Biochemist: The target is a protein-glutamate methylesterase from Pseudomonadota, and the binder is a nanobody.

Target sequence: MKAPLVTSEKLIIIGASTGGTEAIRAVLEPLPANAPAILITQHMPGGFTRSFAERLDRLCRITVKEATDGERILPGHAYIAPGDQHLKLARSGANYVARLDSGPPVNRHRPSVDVLFHSAAQHAGKNSIGVILTGMGKDGAVGLLEMRQAGAPTIAQNEQSCGLRYAP

Starting nanobody: QWQLVESGGGLVQAGGSLRLSCTASGFTVSTNEMGWYRQTAGNEREWVAFINTEDETDYADSVKGRFTISRDNAKNTVYLQMNSLKPEDTAVYYCLTLRYVFGSSMYYWGQGTPVTVSS

This is the structural model for those sequences.
Amino acid sequence: MKAPLVTSEKLIIIGASTGGTEAIRAVLEPLPANAPAILITQHMPGGFTRSFAERLDRLCRITVKEATDGERILPGHAYIAPGDQHLKLARSGANYVARLDSGPPVNRHRPSVDVLFHSAAQHAGKNSIGVILTGMGKDGAVGLLEMRQAGAPTIAQNEQSCGLRYAP
Amino acid sequence: QWQLVESGGGLVQAGGSLRLSCTASGFTVSTNEMGWYRQTAGNEREWVAFINTEDETDYADSVKGRFTISRDNAKNTVYLQMNSLKPEDTAVYYCLTLRYVFGSSMYYWGQGTPVTVSS
Repeated sequence: MKAPLVTSEKLIIIGASTGGTEAIRAVLEPLPANAPAILITQHMPGGFTRSFAERLDRLCRITVKEATDGERILPGHAYIAPGDQHLKLARSGANYVARLDSGPPVNRHRPSVDVLFHSAAQHAGKNSIGVILTGMGKDGAVGLLEMRQAGAPTIAQNEQSCGLRYAP
Repeated sequence: QWQLVESGGGLVQAGGSLRLSCTASGFTVSTNEMGWYRQTAGNEREWVAFINTEDETDYADSVKGRFTISRDNAKNTVYLQMNSLKPEDTAVYYCLTLRYVFGSSMYYWGQGTPVTVSS
């Protein structure tokens, strides 16, 4: 998918496993209020994702919220997949929108990082940047490759003490 | 050592009620977010209920109106009051909390308490 002039803003798509909450905070906290739109799937239980989003919102200059089905994806905002649901990127006309999906777990996770990354590959392609933070396990690997094959730059944290690296 | 111990599970007829308890040690329930999950045989754990440090609560759609999470800070205990029980509520029920530590976040689960709802 190619990013037309109306949707020229980059999207940042972040996946993290258990233990990724500190890494997400470290990425989001320094961002300016006008940062690109961000979609996040963190392996986290229901209820806890709302509280996590609210805590980040208080700490960050960007707006951080738990994603709502059908809402527009806007710059200066980060959208966190609700626990017990999958978050997908979708399009509605010229806009990117969030979609929530209560389908079965993928790679034993709901929310699943692969579900989010796959949707970004489909609907944003090179207009997106794929990022995997910490303790990845299986979930997210296939989807990140799909994003790369769709033309998105990709970044994976391969070592606990190292900075982010360009993913293969 | 952060620990959670569930109790109060058992056999109950459909339409009945049961109150589960989750007693914490090593930390206080008043300053930590607490949740309940359940697991049926052969399936993944399913979120049930959540309470934050301001006593705001949230529930899975399947239990809204029937289940209530609450806490008793004096007993360092979180409860799950389960009313109008259905056979579909049969599961092992776990309480949990999340601890944020430098460089990671850790989930602490209890060992679970089994609930069987007979028709």

Where do they meet?

Structural biologist: At a patch of target loops and helices around P45, G46 and F48, with R50, S51, R55 and T21 alongside. Numbering runs sequentially along each chain, not by an antibody scheme. Every structure and outcome here is computed, not measured.

Biochemist: Is the binder improved by E33→H?

Structural biologist: In CDR1, E33 rests on target F48, hydrogen-bonds to S51 and forms a salt bridge with R55. It appears not; predicted binding is far worse. No reliable placement emerges, perhaps because histidine lacks the negative charge that pairs with R55. The starting design remains the parent, which only a better variant replaces.

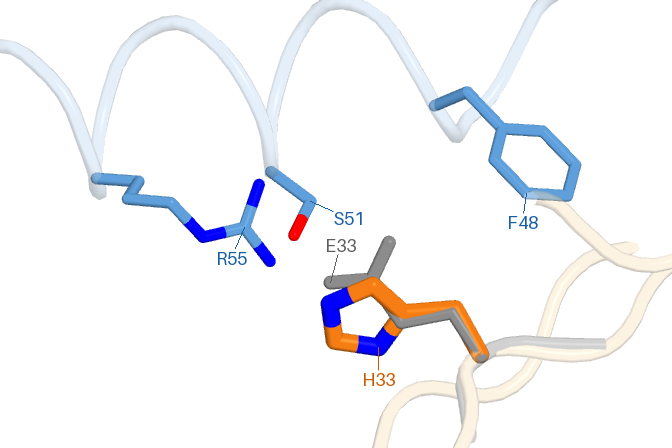
E33→H beside target F48, S51 and R55, with the old side chain gray, the new one orange and target residues blue. Each close-up shows one of several predicted models, with close polar atoms joined by dashes; the description keeps to bonds found in a majority of the models.

Biochemist: Could T97→L weaken the interaction?

Structural biologist: T97, in CDR3, only grazes target F48. Yes, it is predicted to weaken it greatly. The binder's position becomes uncertain. So slight a contact doesn't explain that, though threonine may support the base of the loop.

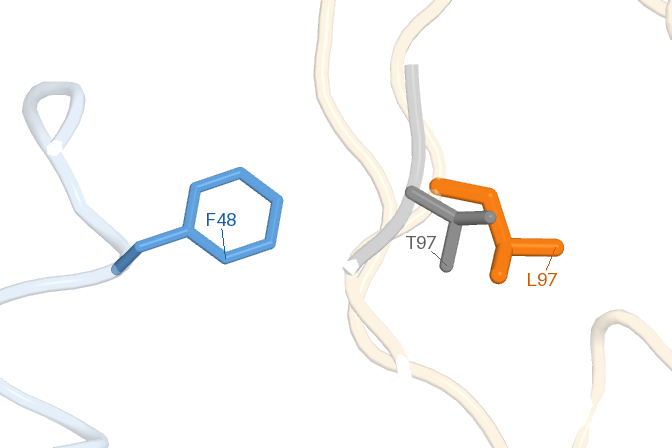
T97→L overlaid on the parent's pose, near target F48.

Biochemist: Evaluate the effect of E56→K on affinity.

Structural biologist: E56, in CDR2, has no consistent contact with the target. Predicted affinity increases. K56 forms a salt bridge with target E54, so reversing the charge probably turns a nearby acid into a partner. Elsewhere, binder F50 gains contact with target S51 and binder L98 with target P45, while binder E44 loses its salt bridge to target R108. K56 is carried forward.

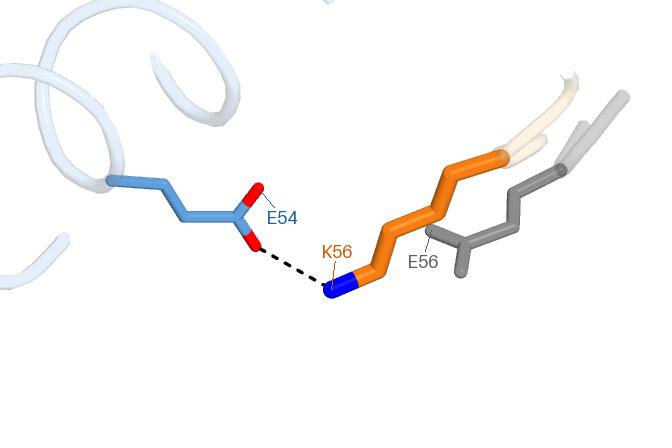
E56→K with target E54.

Biochemist: Would E33→S + K56→E + L96→A be a step backward?

Structural biologist: E33 engages target F48, S51 and R55, K56 pairs with target E54, and L96 in CDR3 lies against target P45 and F48. Yes, modelled binding worsens sharply. No dependable complex emerges. Losing salt bridges and hydrophobic bulk could each contribute, but their shares can't be separated.

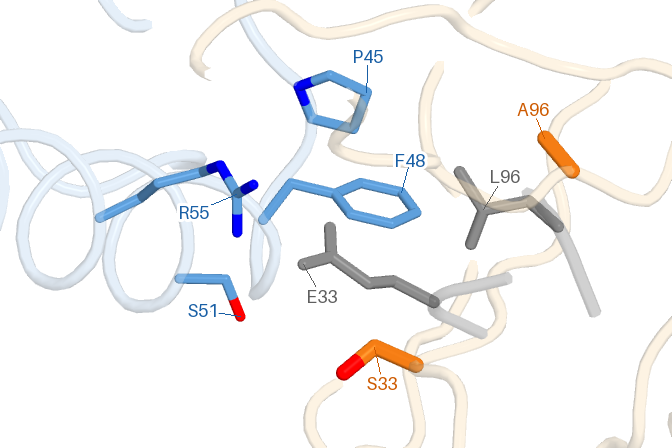
E33→S + L96→A with target P45, F48, S51 and R55.

Biochemist: Does E33→F improve the binder?

Structural biologist: The parent's glutamate still meets target F48, S51 and R55. It appears not; computed binding falls steeply, and the arrangement is unresolved. A phenyl ring might suit F48, but it offers neither a hydrogen bond nor a charge, which probably matter more here.

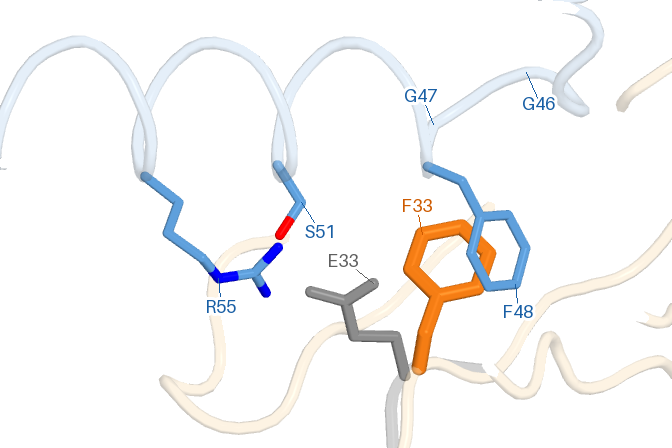
E33→F overlaid on the parent's pose, near target F48, S51 and R55.

Biochemist: Might L98→V weaken the interaction?

Structural biologist: L98, in CDR3, sits against target M44, P45 and F48. Unlikely; predicted binding stays similar. Valine keeps only the F48 contact, which may be the one that counts. Binder Y100 gains a hydrogen bond to target R55, while binder Y107 loses one to the backbone of target H43. The parent keeps L98.

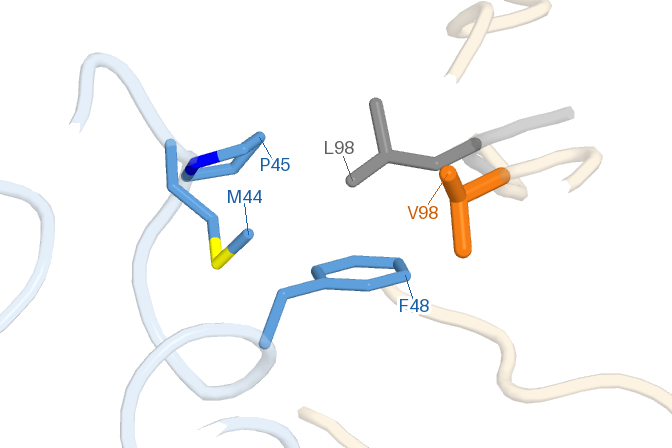
L98→V with target M44, P45 and F48.

Biochemist: What does F50→W + S105→R do to affinity?

Structural biologist: F50, in CDR2, covers target G47, F48 and S51. In this parent, S105 of CDR3 hydrogen-bonds to the backbone of target G19. Expected affinity decreases greatly, and the new contacts can't be trusted. Both replacements are larger, so crowding is plausible at either position.

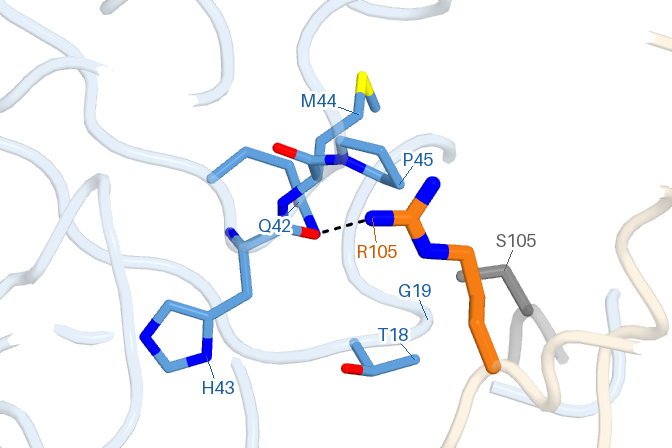
S105→R near target T18, G19, H43 and M44.

Biochemist: Would E33→T + Y100→N set the binder back?

Structural biologist: E33 holds target F48, S51 and R55, while Y100 in CDR3 now just brushes target T21 and M44. Yes, predicted binding is much worse, with no settled placement. Removing the acid at 33 again seems a likely cause, although N100 may contribute.

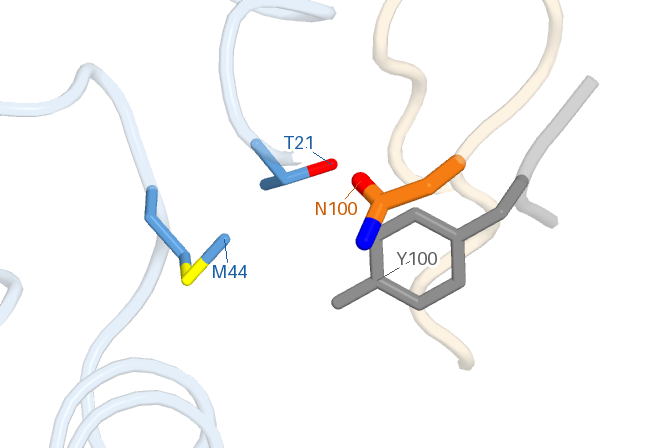
Y100→N overlaid on the parent's pose, near target T21 and M44.

Biochemist: Is the binder better with T97→A?

Structural biologist: T97 still makes only glancing contact with target F48. It appears not; modelled binding is far poorer and the docking uncertain. Since both a larger and a smaller side chain fare badly, threonine's branched shape or hydroxyl may help organize the nanobody itself.

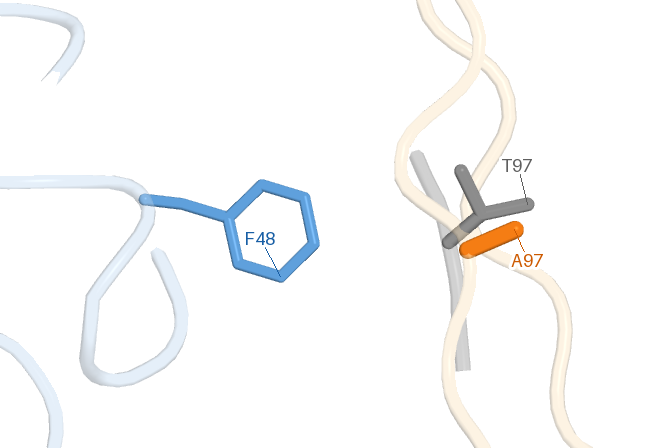
T97→A overlaid on the parent's pose, near target F48.

Biochemist: Could G35→V loosen the interaction?

Structural biologist: G35, in CDR1, lies just within reach of target F48. Yes, it is expected to loosen it severely. No convincing complex forms. Glycine has no side chain, so valine may fill space needed by F48 or by neighboring binder residues.

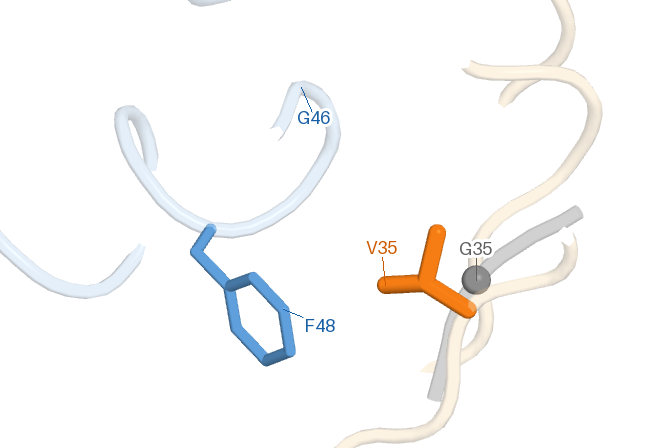
G35→V with target G46 and F48.

Biochemist: Assess the effect of L96→E + F102→W on affinity.

Structural biologist: L96 presses against target P45 and F48, while F102, also in CDR3, has no lasting target contact. Computed affinity drops sharply, leaving no clear binding geometry. Putting a charge against that hydrophobic patch is the likelier problem, but this variant doesn't isolate it.

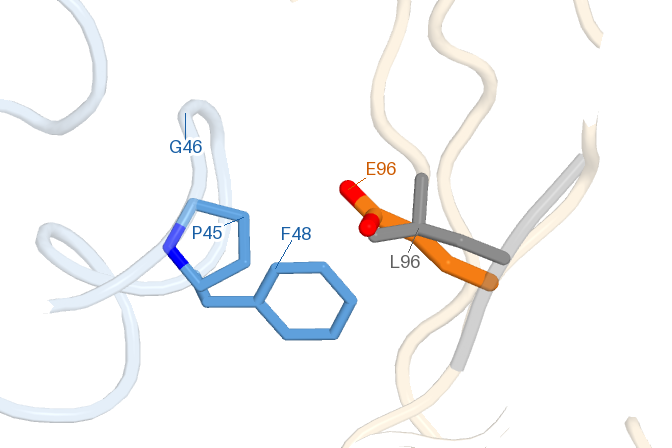
L96→E with target P45, G46 and F48.

Biochemist: Would Y100→D + S105→Y be a step backward?

Structural biologist: Y100 skims target T21 and M44, and S105 hydrogen-bonds to the backbone of target G19. No, it is a predicted step forward. D100 lightly touches target T21, and Y105 grazes target Q42, H43 and M44. Such faint contacts don't explain the gain, and neither change can take the credit alone. Both enter the parent.

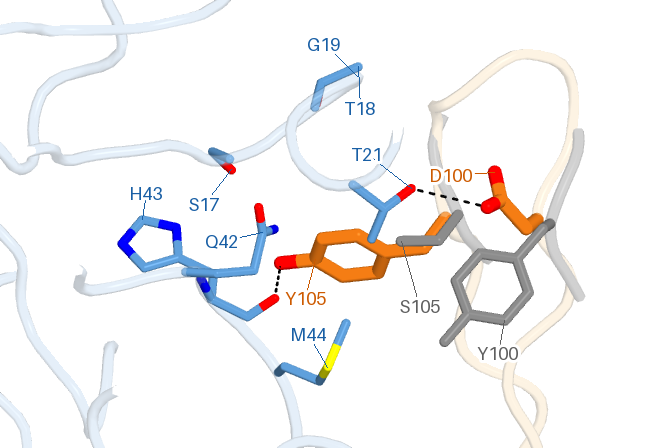
Y100→D + S105→Y near target G19, T21, Q42, H43 and M44.

Biochemist: Is the binder improved by D58→E?

Structural biologist: D58, in CDR2, forms a salt bridge with target R50. It appears not; predicted binding worsens. E58 keeps the bridge but comes close to target E66, so the longer side chain may introduce repulsion between acids. Binder E44 also loses contact with target P105. D58 stays.

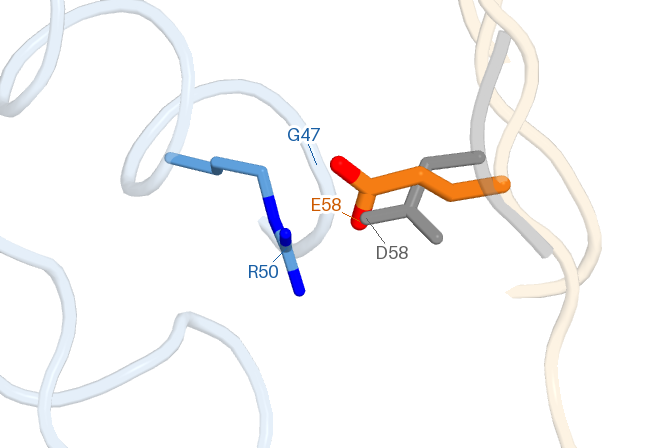
D58→E with target G47 and R50.

Biochemist: Could F50→Y weaken the interaction?

Structural biologist: F50 lies over target G47 and F48. Yes, the modelled interaction is far weaker. Y50 touches the same residues, but the binder shifts, and target R55 trades its salt bridge with binder E33 for one with D100. The added hydroxyl may be hard to accommodate in the parent's arrangement.

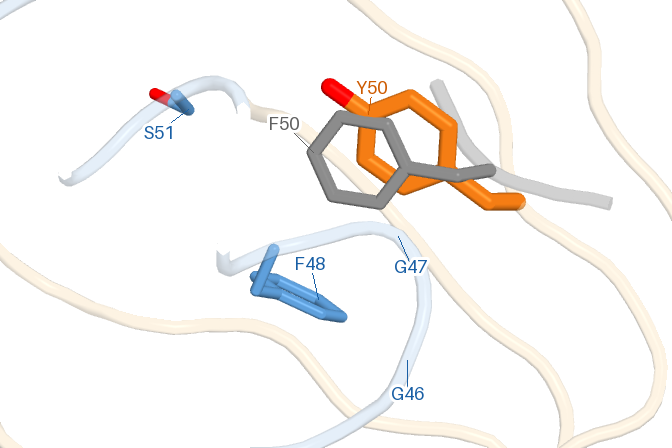
F50→Y with target G46, G47, F48 and S51.

Biochemist: How does M34→W + S104→N + Y107→W affect affinity?

Structural biologist: M34 in CDR1 grazes target F48. In CDR3, S104 brushes target T18 and G19, and Y107 rests on target P45. Predicted affinity increases. W107 spreads across target M44, P45 and F48, while N104 contacts target G19 and hydrogen-bonds to the backbone of E22. W34 still hardly reaches target F48.

Binder Y105 also gains contact with target F52 and a hydrogen bond from its own backbone to target T21, though binder L98 leaves target P45. Broader hydrophobic coverage and better loop anchoring probably both help, but no single change is isolated. All three are carried forward.

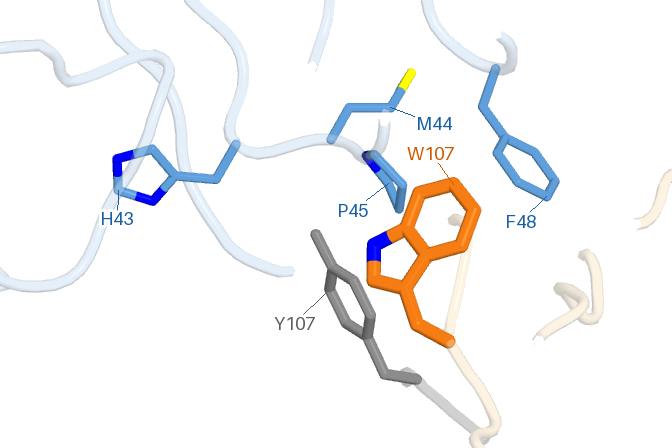
Y107→W with target H43, M44, P45 and F48.

Biochemist: Would W34→M + D100→Y + N104→S be a setback?

Structural biologist: W34 skims target F48, D100 now has no stable target partner, and N104 meets target G19 and the backbone of E22. Yes, computed binding is much worse. M34 remains marginal at target F48, S104 only brushes target E22, and Y100 lies against target R25, R55 and L59. The binder moves, and its framework residues Y37 and W47 lose their hydrogen bonds to the backbone of target G46. The new contacts apparently don't repay those losses, though which change drives the shift is unclear.

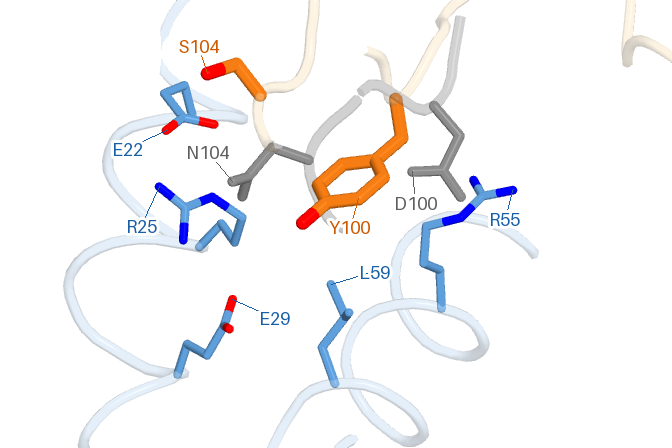
D100→Y + N104→S, with the parent overlaid on the variant's pose, near target E22, R25, R55 and L59.

Biochemist: Does L96→P + L98→I + Y105→R improve the binder?

Structural biologist: Both leucines contact target F48, and L96 also meets P45. Y105 lies against target T21, M44 and F52, with hydrogen bonds to T21 and R55. It appears not; predicted binding deteriorates greatly, and no credible placement remains. Proline may distort the strand leading into the loop, and arginine may replace the aromatic ring poorly, but the effects are entangled.

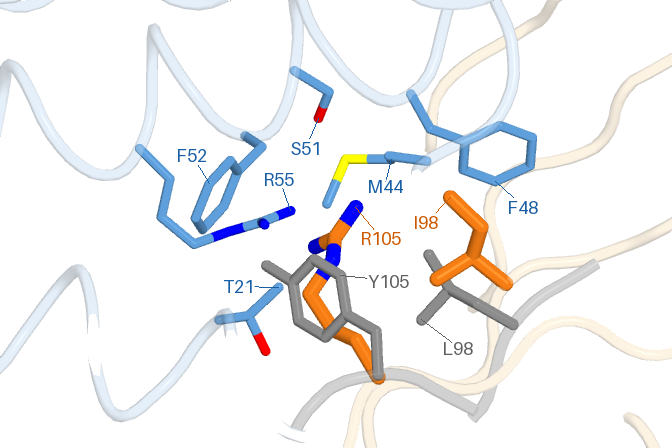
L98→I + Y105→R overlaid on the parent's pose, near target T21, M44, F48, F52 and R55.

Biochemist: Which design ranks highest overall?

Structural biologist: The one carrying M34→W + E56→K + Y100→D + S104→N + S105→Y + Y107→W. It is predicted to bind far better than the start, and its interface is modelled with confidence.

Its sequence: QWQLVESGGGLVQAGGSLRLSCTASGFTVSTNEWGWYRQTAGNEREWVAFINTEDKTDYADSVKGRFTISRDNAKNTVYLQMNSLKPEDTAVYYCLTLRDVFGNYMWYWGQGTPVTVSS

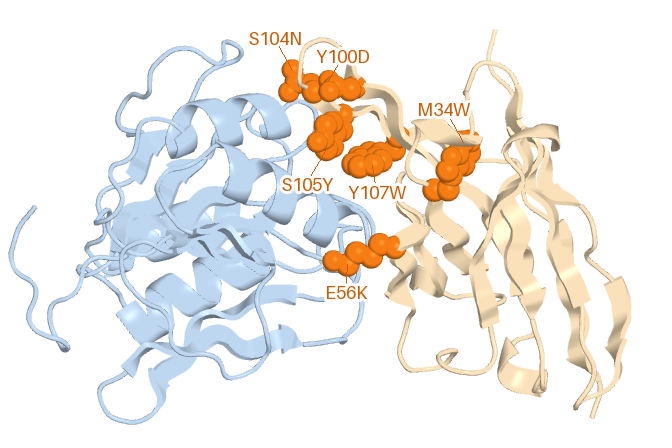
The whole final complex, with the target pale blue, the binder pale orange and side chains that differ from the start as orange spheres.

Biochemist: What does this target want from a binder?

Structural biologist: The predictions favor a hydrophobic cover for target M44, P45 and F48, supplied by binder F50, L96, L98 and W107, with valine tolerated at 98. Beside it, framework Y37 and W47 hydrogen-bond to the backbone of target G46.

They also favor well-placed charges: glutamate at binder 33 for target R55, and the shorter aspartate at 58 for target R50. Lysine beats glutamate at 56, although its bridge to target E54 isn't among the final design's main contacts. In CDR3, G103, polar N104 and aromatic Y105 hold the target's G19, T21 and E22 region, with Y105 also reaching F52 and R55. N104, Y105 and W107 are supported only as parts of combined changes.

The predictions argue against removing the acid at binder 33, lengthening it at 58, adding a hydroxyl at 50 or, less certainly, giving up leucine at 96. They also favor keeping G35 and T97, which seem to matter despite scarcely touching the target.